Engineer: The target is the HTH cro/C1-type domain-containing protein from Mobiluncus mulieris.

Target sequence: MKPNAFTVDTLISGEVRAEMARQKIGVIDLVAETSLTRNQLNDRINGRYQFSFGELDEVARVLGTSSIKIIQSARERAETQSPTTDRSAA

Starting minibinder sequence: SREEAERMAEEMVDEAKGAANKFVYFIFALNMLLPEMKRDGYSKEDLKAAVDVAFDKFKEWLDKNNIKDVTDEQFEAARKFFEEEVDKMFANQ

Analyst: All the complexes here are computer models, so the structures and binding outcomes are predictions, not measurements.

Engineer: What does Asn21Tyr/Phe23Asp/Val24Ile/Asn31Asp do to the binder?

Analyst: It is predicted to weaken binding greatly. In the parent sequence, Asn21 hydrogen-bonds to target Asp9 and the Phe51 backbone, Phe23 and Val24 rest on target Phe53, and Asn31 engages target Gln72 and Arg75. The variant has no reliable placement on the target. Losing Asn21's hydrogen bonds or putting a charge beside Phe53 could be costly, but no substitution is isolated.

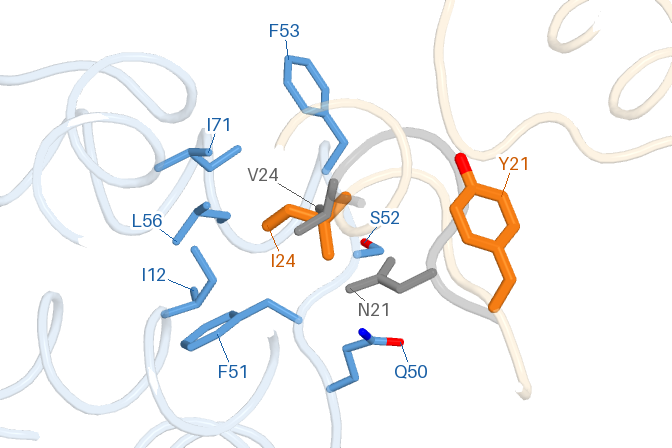
Val24Ile and Asn21Tyr near target Ile12, Gln50, Phe51, Phe53 and Ile71, with old side chains gray, new ones orange and target residues blue. Each close-up shows one of several predicted models, with close polar atoms joined by dashes; the discussion ignores those that don't recur across predictions.

Engineer: Back on the starting sequence, what about Glu85Arg?

Analyst: The variant scores below the parent. Glu85, in the binder's fourth helix, hydrogen-bonds to target Gln72. Arginine gives up that bond and brings a positive charge close to target Arg75, while binder Asn31 also loses its bond to Gln72. Charge repulsion is a likely contributor.

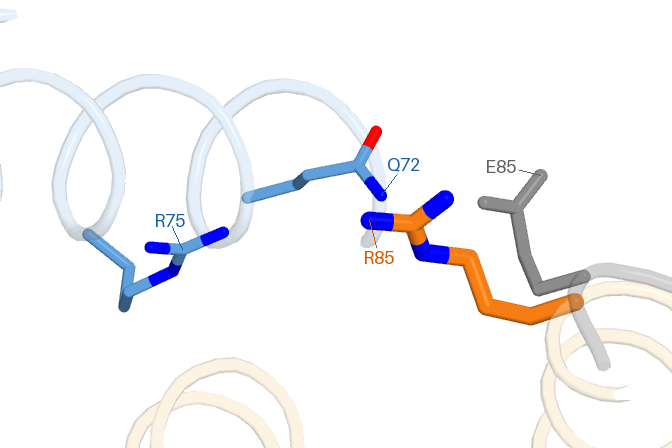
Glu85Arg with target Gln72 and Arg75.

Engineer: And Ala20Val/Phe28Tyr/Val70Leu/Ala78Leu?

Analyst: The modelled interface deteriorates sharply. On the binder, Tyr28 keeps phenylalanine's partners, including target Val8, Leu11 and Ile71, and Leu70 stays on target Phe53. Val20 lies more fully against target Gln50, and Leu78 reaches target Phe53 and Ile68. These contacts don't explain the drop, though they show that extra packing need not help.

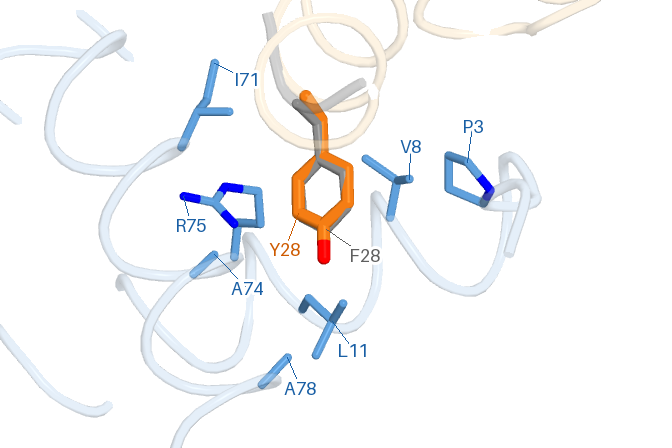
Phe28Tyr among target Pro3, Val8, Leu11, Ile71, Ala74 and Arg75.

Engineer: How does Ala20Val/Val24Ile/Pro35Val/Phe81Leu fare?

Analyst: It is predicted to weaken binding. Binder Ile24 adds target Ile12 to its neighbours, but Leu81 loses phenylalanine's contact with target Gln72, and the two new valines only graze the target. Binder Asn21 loses its hydrogen bond to target Asp9, and binder Asn31 loses its bond to Gln72 and bonds differently to Arg75. The disturbed polar contacts may outweigh the added packing.

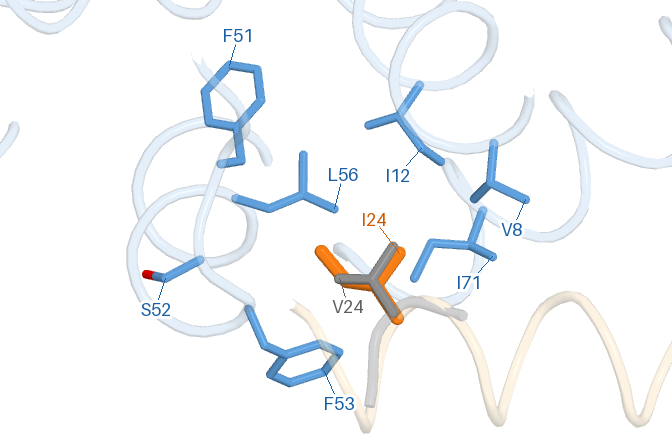
Val24Ile with target Val8, Ile12, Phe51, Phe53, Leu56 and Ile71.

Engineer: What happens with Met32Gln alone?

Analyst: It scores about level with the parent. Met32, in the binder's second helix, lies against target Met1, Pro3 and Arg75. Glutamine keeps the Arg75 contact and trades the others for a hydrogen bond to the Met1 backbone. That looks like an even exchange, and the parent stays.

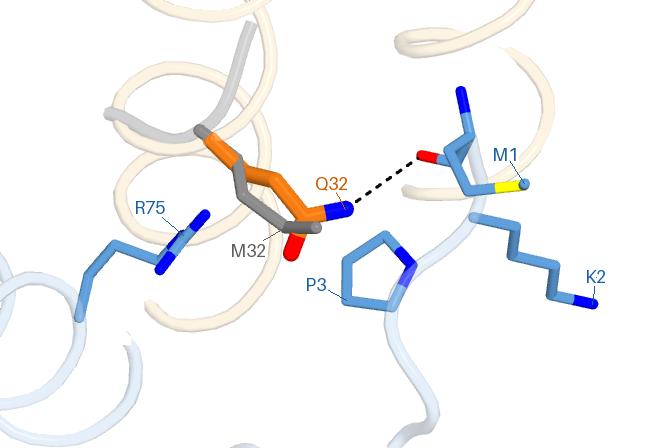
Met32Gln with target Met1, Lys2, Pro3 and Arg75.

Engineer: And Met8Leu?

Analyst: Predicted binding is essentially unchanged. Neither side chain at this position in the binder's first helix makes lasting contact with the target, so a swap between similar hydrophobic residues probably has little to affect. It isn't carried forward.

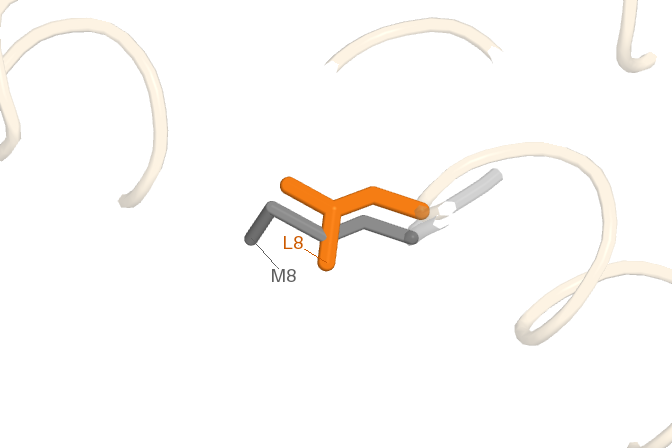
Met8Leu, with no target residue close enough to be drawn.

Engineer: What comes of Glu15Arg/Tyr25Phe/Glu36Arg/Phe81Leu?

Analyst: This variant scores below the parent. Binder Glu15's salt bridge to target Lys2 disappears, as do the hydrogen bonds from binder Tyr25 and Glu36 to the backbone of target Pro3 and Met1. Phe25, lacking the hydroxyl, settles against target Asn4, Ala5 and Val8, and Leu81 again misses target Gln72. A looser hold on the target's N-terminus is a plausible cause, though the effects can't be separated.

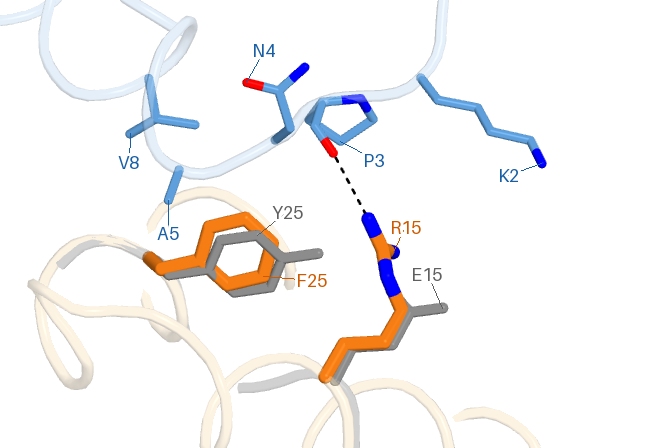
Tyr25Phe and Glu15Arg with target Lys2, Pro3, Asn4, Ala5 and Val8.

Engineer: How about Met32Glu/Val70Ile/Phe82Met/Glu85Ala?

Analyst: The modelled interface deteriorates. Binder Ala85 cannot make glutamate's hydrogen bond to target Gln72. Glu32 touches target Lys2 and Arg75 but leaves Met1 and Pro3, Ile70 remains on target Phe53, and Met82 just brushes target Ile68. Binder Tyr25 gains contact with target Val8 but loses its bond to the Pro3 backbone, and binder Glu15 no longer lies against Lys2. The lost hydrogen bonds may matter, but no single substitution can be blamed.

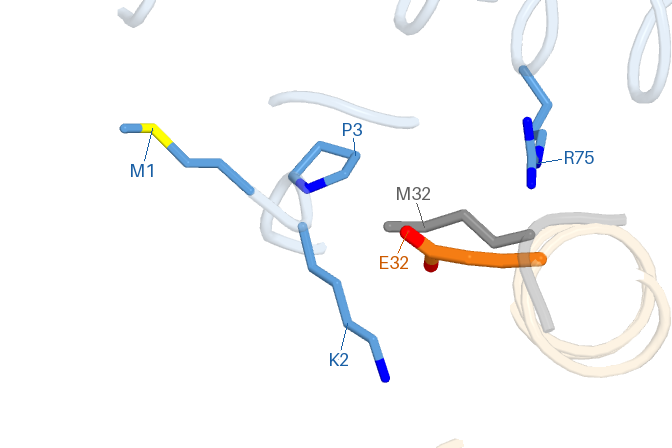
Met32Glu with target Met1, Lys2, Pro3 and Arg75.

Engineer: What does Gln74Asn do?

Analyst: The modelled interface is about as good as before. The shorter amide, in the binder's fourth helix, still rests on target Phe53, although binder Val70 slips off that ring. This edge of the patch seems to tolerate small changes, and the parent is retained.

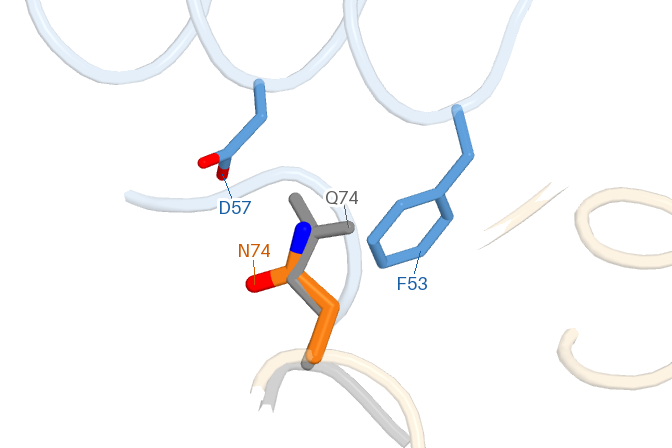
Gln74Asn with target Phe53 and Asp57.

Engineer: And Ala29Pro?

Analyst: It is predicted to weaken binding severely. Binder Ala29 only skims target Pro3, yet with proline the model finds no dependable binding arrangement. Proline lacks the backbone NH that a helix needs for hydrogen bonding, so it probably distorts the second helix, which carries much of the interface.

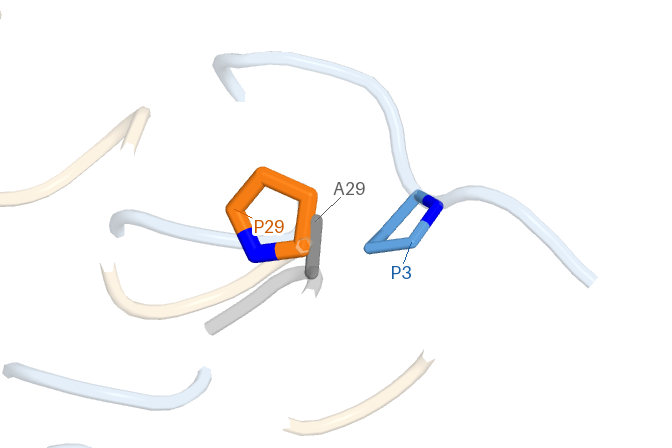
Ala29Pro beside target Pro3.

Engineer: What about Ala20Asn/Phe28Tyr/Met32Gln/Ile67Val?

Analyst: It scores above the parent and becomes the new parent sequence. Binder Tyr28 sits among the same target residues as phenylalanine did: Pro3, Val8, Leu11, Ile71, Ala74 and Arg75. Gln32 touches target Pro3 and Arg75 but not Met1, Asn20 is barely in reach of target Gln50, and position 67 stays off the interface. The contacts offer no clear reason for the gain. Met32Gln was neutral alone, and Phe28Tyr also appeared in a much poorer variant, so the credit belongs to the combination.

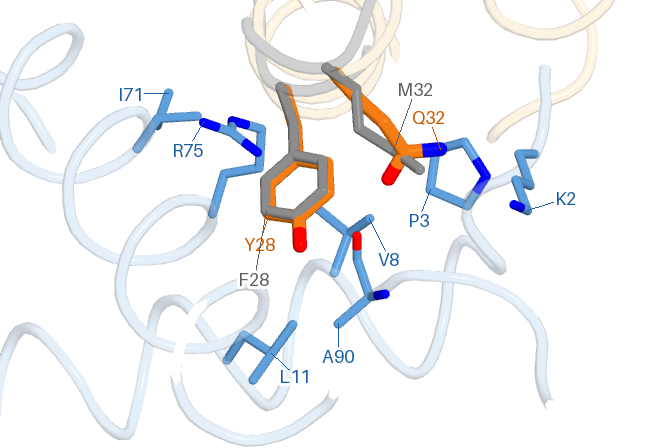
Phe28Tyr and Met32Gln with target Lys2, Pro3, Val8, Leu11, Ile71 and Arg75.

Engineer: On that new parent, what does Tyr25Val do?

Analyst: It is predicted to weaken binding. Binder Tyr25 lies over target Pro3 and Ala5 and hydrogen-bonds to the Pro3 backbone. Valine is short, has no hydroxyl and touches only target Val8. The position appears to need tyrosine's reach and polar tip, which also fits the earlier variant containing Tyr25Phe.

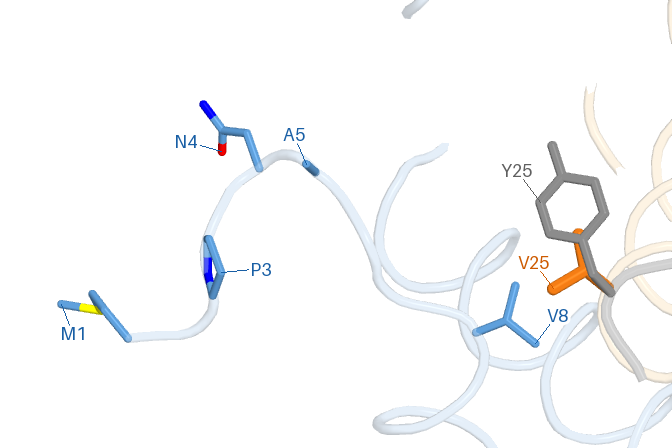
Tyr25Val with target Met1, Pro3, Asn4, Ala5 and Val8.

Engineer: And Asn20Pro/Val24Ile/Tyr28Phe/Leu62Met?

Analyst: The variant scores below the parent. Binder Pro20 meets target Ala5 instead of Gln50, and Ile24 adds target Ile12, Phe51 and Leu56 to valine's Phe53 and Ile71. Phe28 keeps tyrosine's contacts, Met62 stays clear of the target, and binder Ala78 moves against target Ile68. The added contacts leave the decline unexplained. Every variant with Val24Ile has fared worse, but always with other substitutions present.

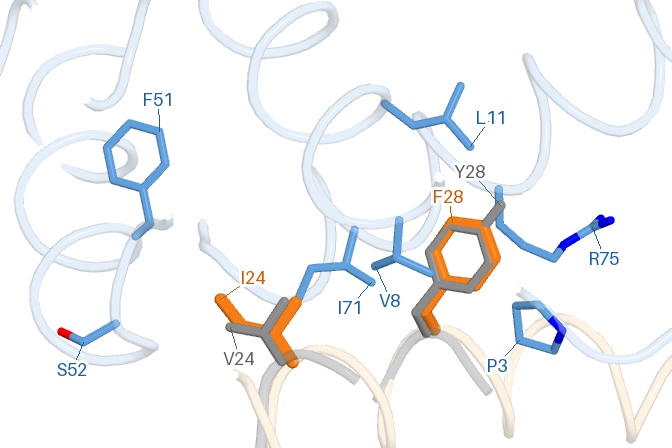
Tyr28Phe and Val24Ile with target Pro3, Val8, Leu11, Phe51, Ile71 and Arg75.

Engineer: What is the effect of Ala78Gly?

Analyst: Predicted binding stays about the same. Alanine and glycine at this spot in the binder's fourth helix both make only glancing contact with target Ile68, so the methyl group seems to contribute little. The parent keeps alanine.

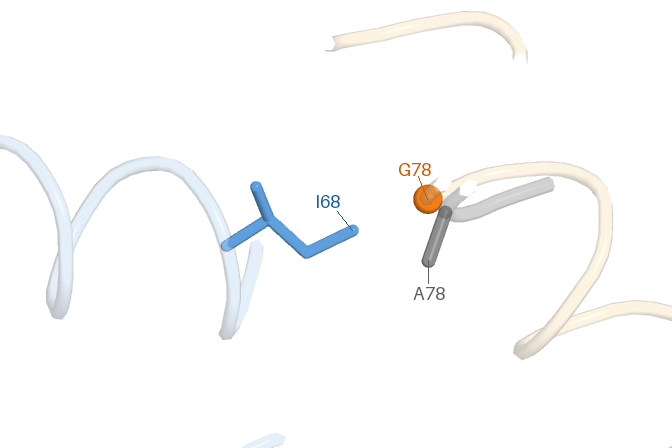
Ala78Gly beside target Ile68.

Engineer: How does Asn31Asp do by itself?

Analyst: It is predicted to strengthen binding, and it joins the parent sequence. Binder Asp31 keeps asparagine's hydrogen bond to target Gln72, its backbone bond to target Arg75 and its packing against both, while adding a salt bridge to Arg75. Nearly the same shape with a complementary charge is the likely explanation. This suggests that the first variant, which also contained Asn31Asp, suffered from its other substitutions or their combination.

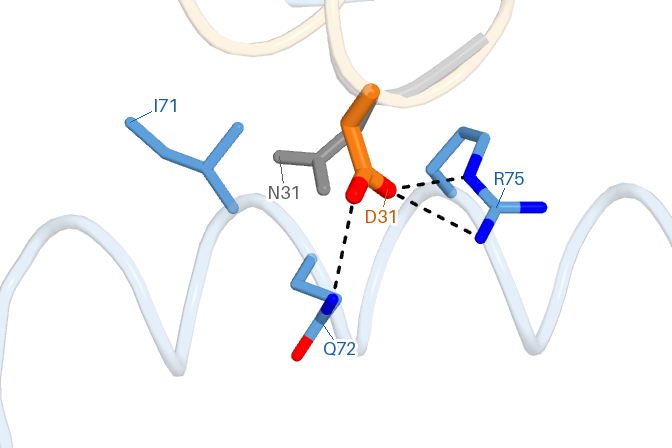
Asn31Asp with target Ile71, Gln72 and Arg75.

Engineer: And Pro35Ala on top of that?

Analyst: The modelled interface improves, and the substitution is kept. Either residue at binder position 35 only grazes target Arg75, and binder Asp31 loses its backbone hydrogen bond to that arginine, so the contacts don't account for the gain. Alanine may let the second helix take a more favorable shape, though a variant containing the less helix-friendly valine here scored lower alongside other changes.

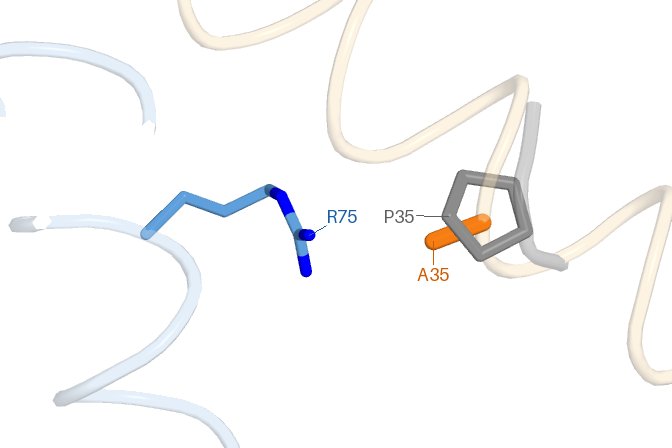
Pro35Ala beside target Arg75.

Engineer: Which design is best overall?

Analyst: That last variant, which differs from the start by Ala20Asn/Phe28Tyr/Asn31Asp/Met32Gln/Pro35Ala/Ile67Val. It scores far above the starting design, and its interface is predicted with confidence. In this model, binder Asn20 and Gln32 hydrogen-bond to target Gln50 and the Met1 backbone respectively, and binder Arg39 forms a salt bridge with target Glu79.

Final sequence: SREEAERMAEEMVDEAKGANNKFVYFIYALDQLLAEMKRDGYSKEDLKAAVDVAFDKFKEWLDKNNVKDVTDEQFEAARKFFEEEVDKMFANQ

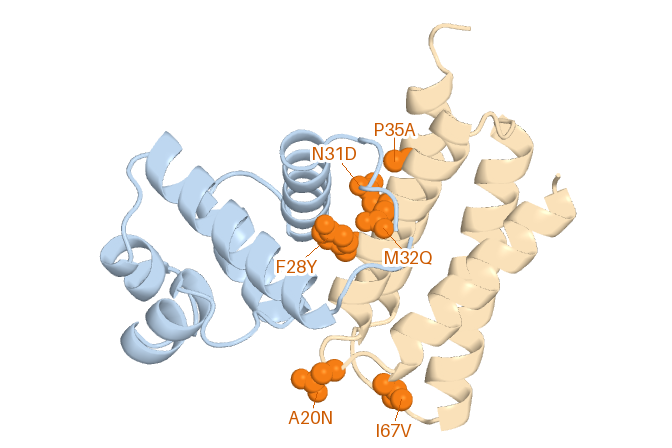
The whole final complex, with the target pale blue, the binder pale orange and side chains that differ from the start as orange spheres.

Engineer: So what does this target want from a binder?

Analyst: The predictions favor an intact second helix that lays nonpolar surface against the target: Phe23 and Val24 on target Phe53, Val24 and Ile27 on target Ile71, and an aromatic ring at binder position 28 among target Pro3, Val8, Leu11 and Ile71. Binder Phe81 extends that packing to target Ile68 and Gln72.

Around this core, they favor matched polar groups. Binder Asp31 pairs with target Arg75 and, along with binder Glu85, bonds to target Gln72. Binder Asn21 holds target Asp9 and the Phe51 backbone, while binder Glu15, Tyr25 and Glu36 secure the target's N-terminus. Single substitutions give the clearest support for aspartate at binder position 31, tyrosine at 25, glutamate at 85 and alanine at 35.

They disfavor proline at binder positions 29 and 35, arginine at 85 close to target Arg75, and shortening Tyr25. Larger hydrophobic side chains near target Phe53 bring no predicted benefit in the combinations tried, especially where hydrogen bonds are lost elsewhere.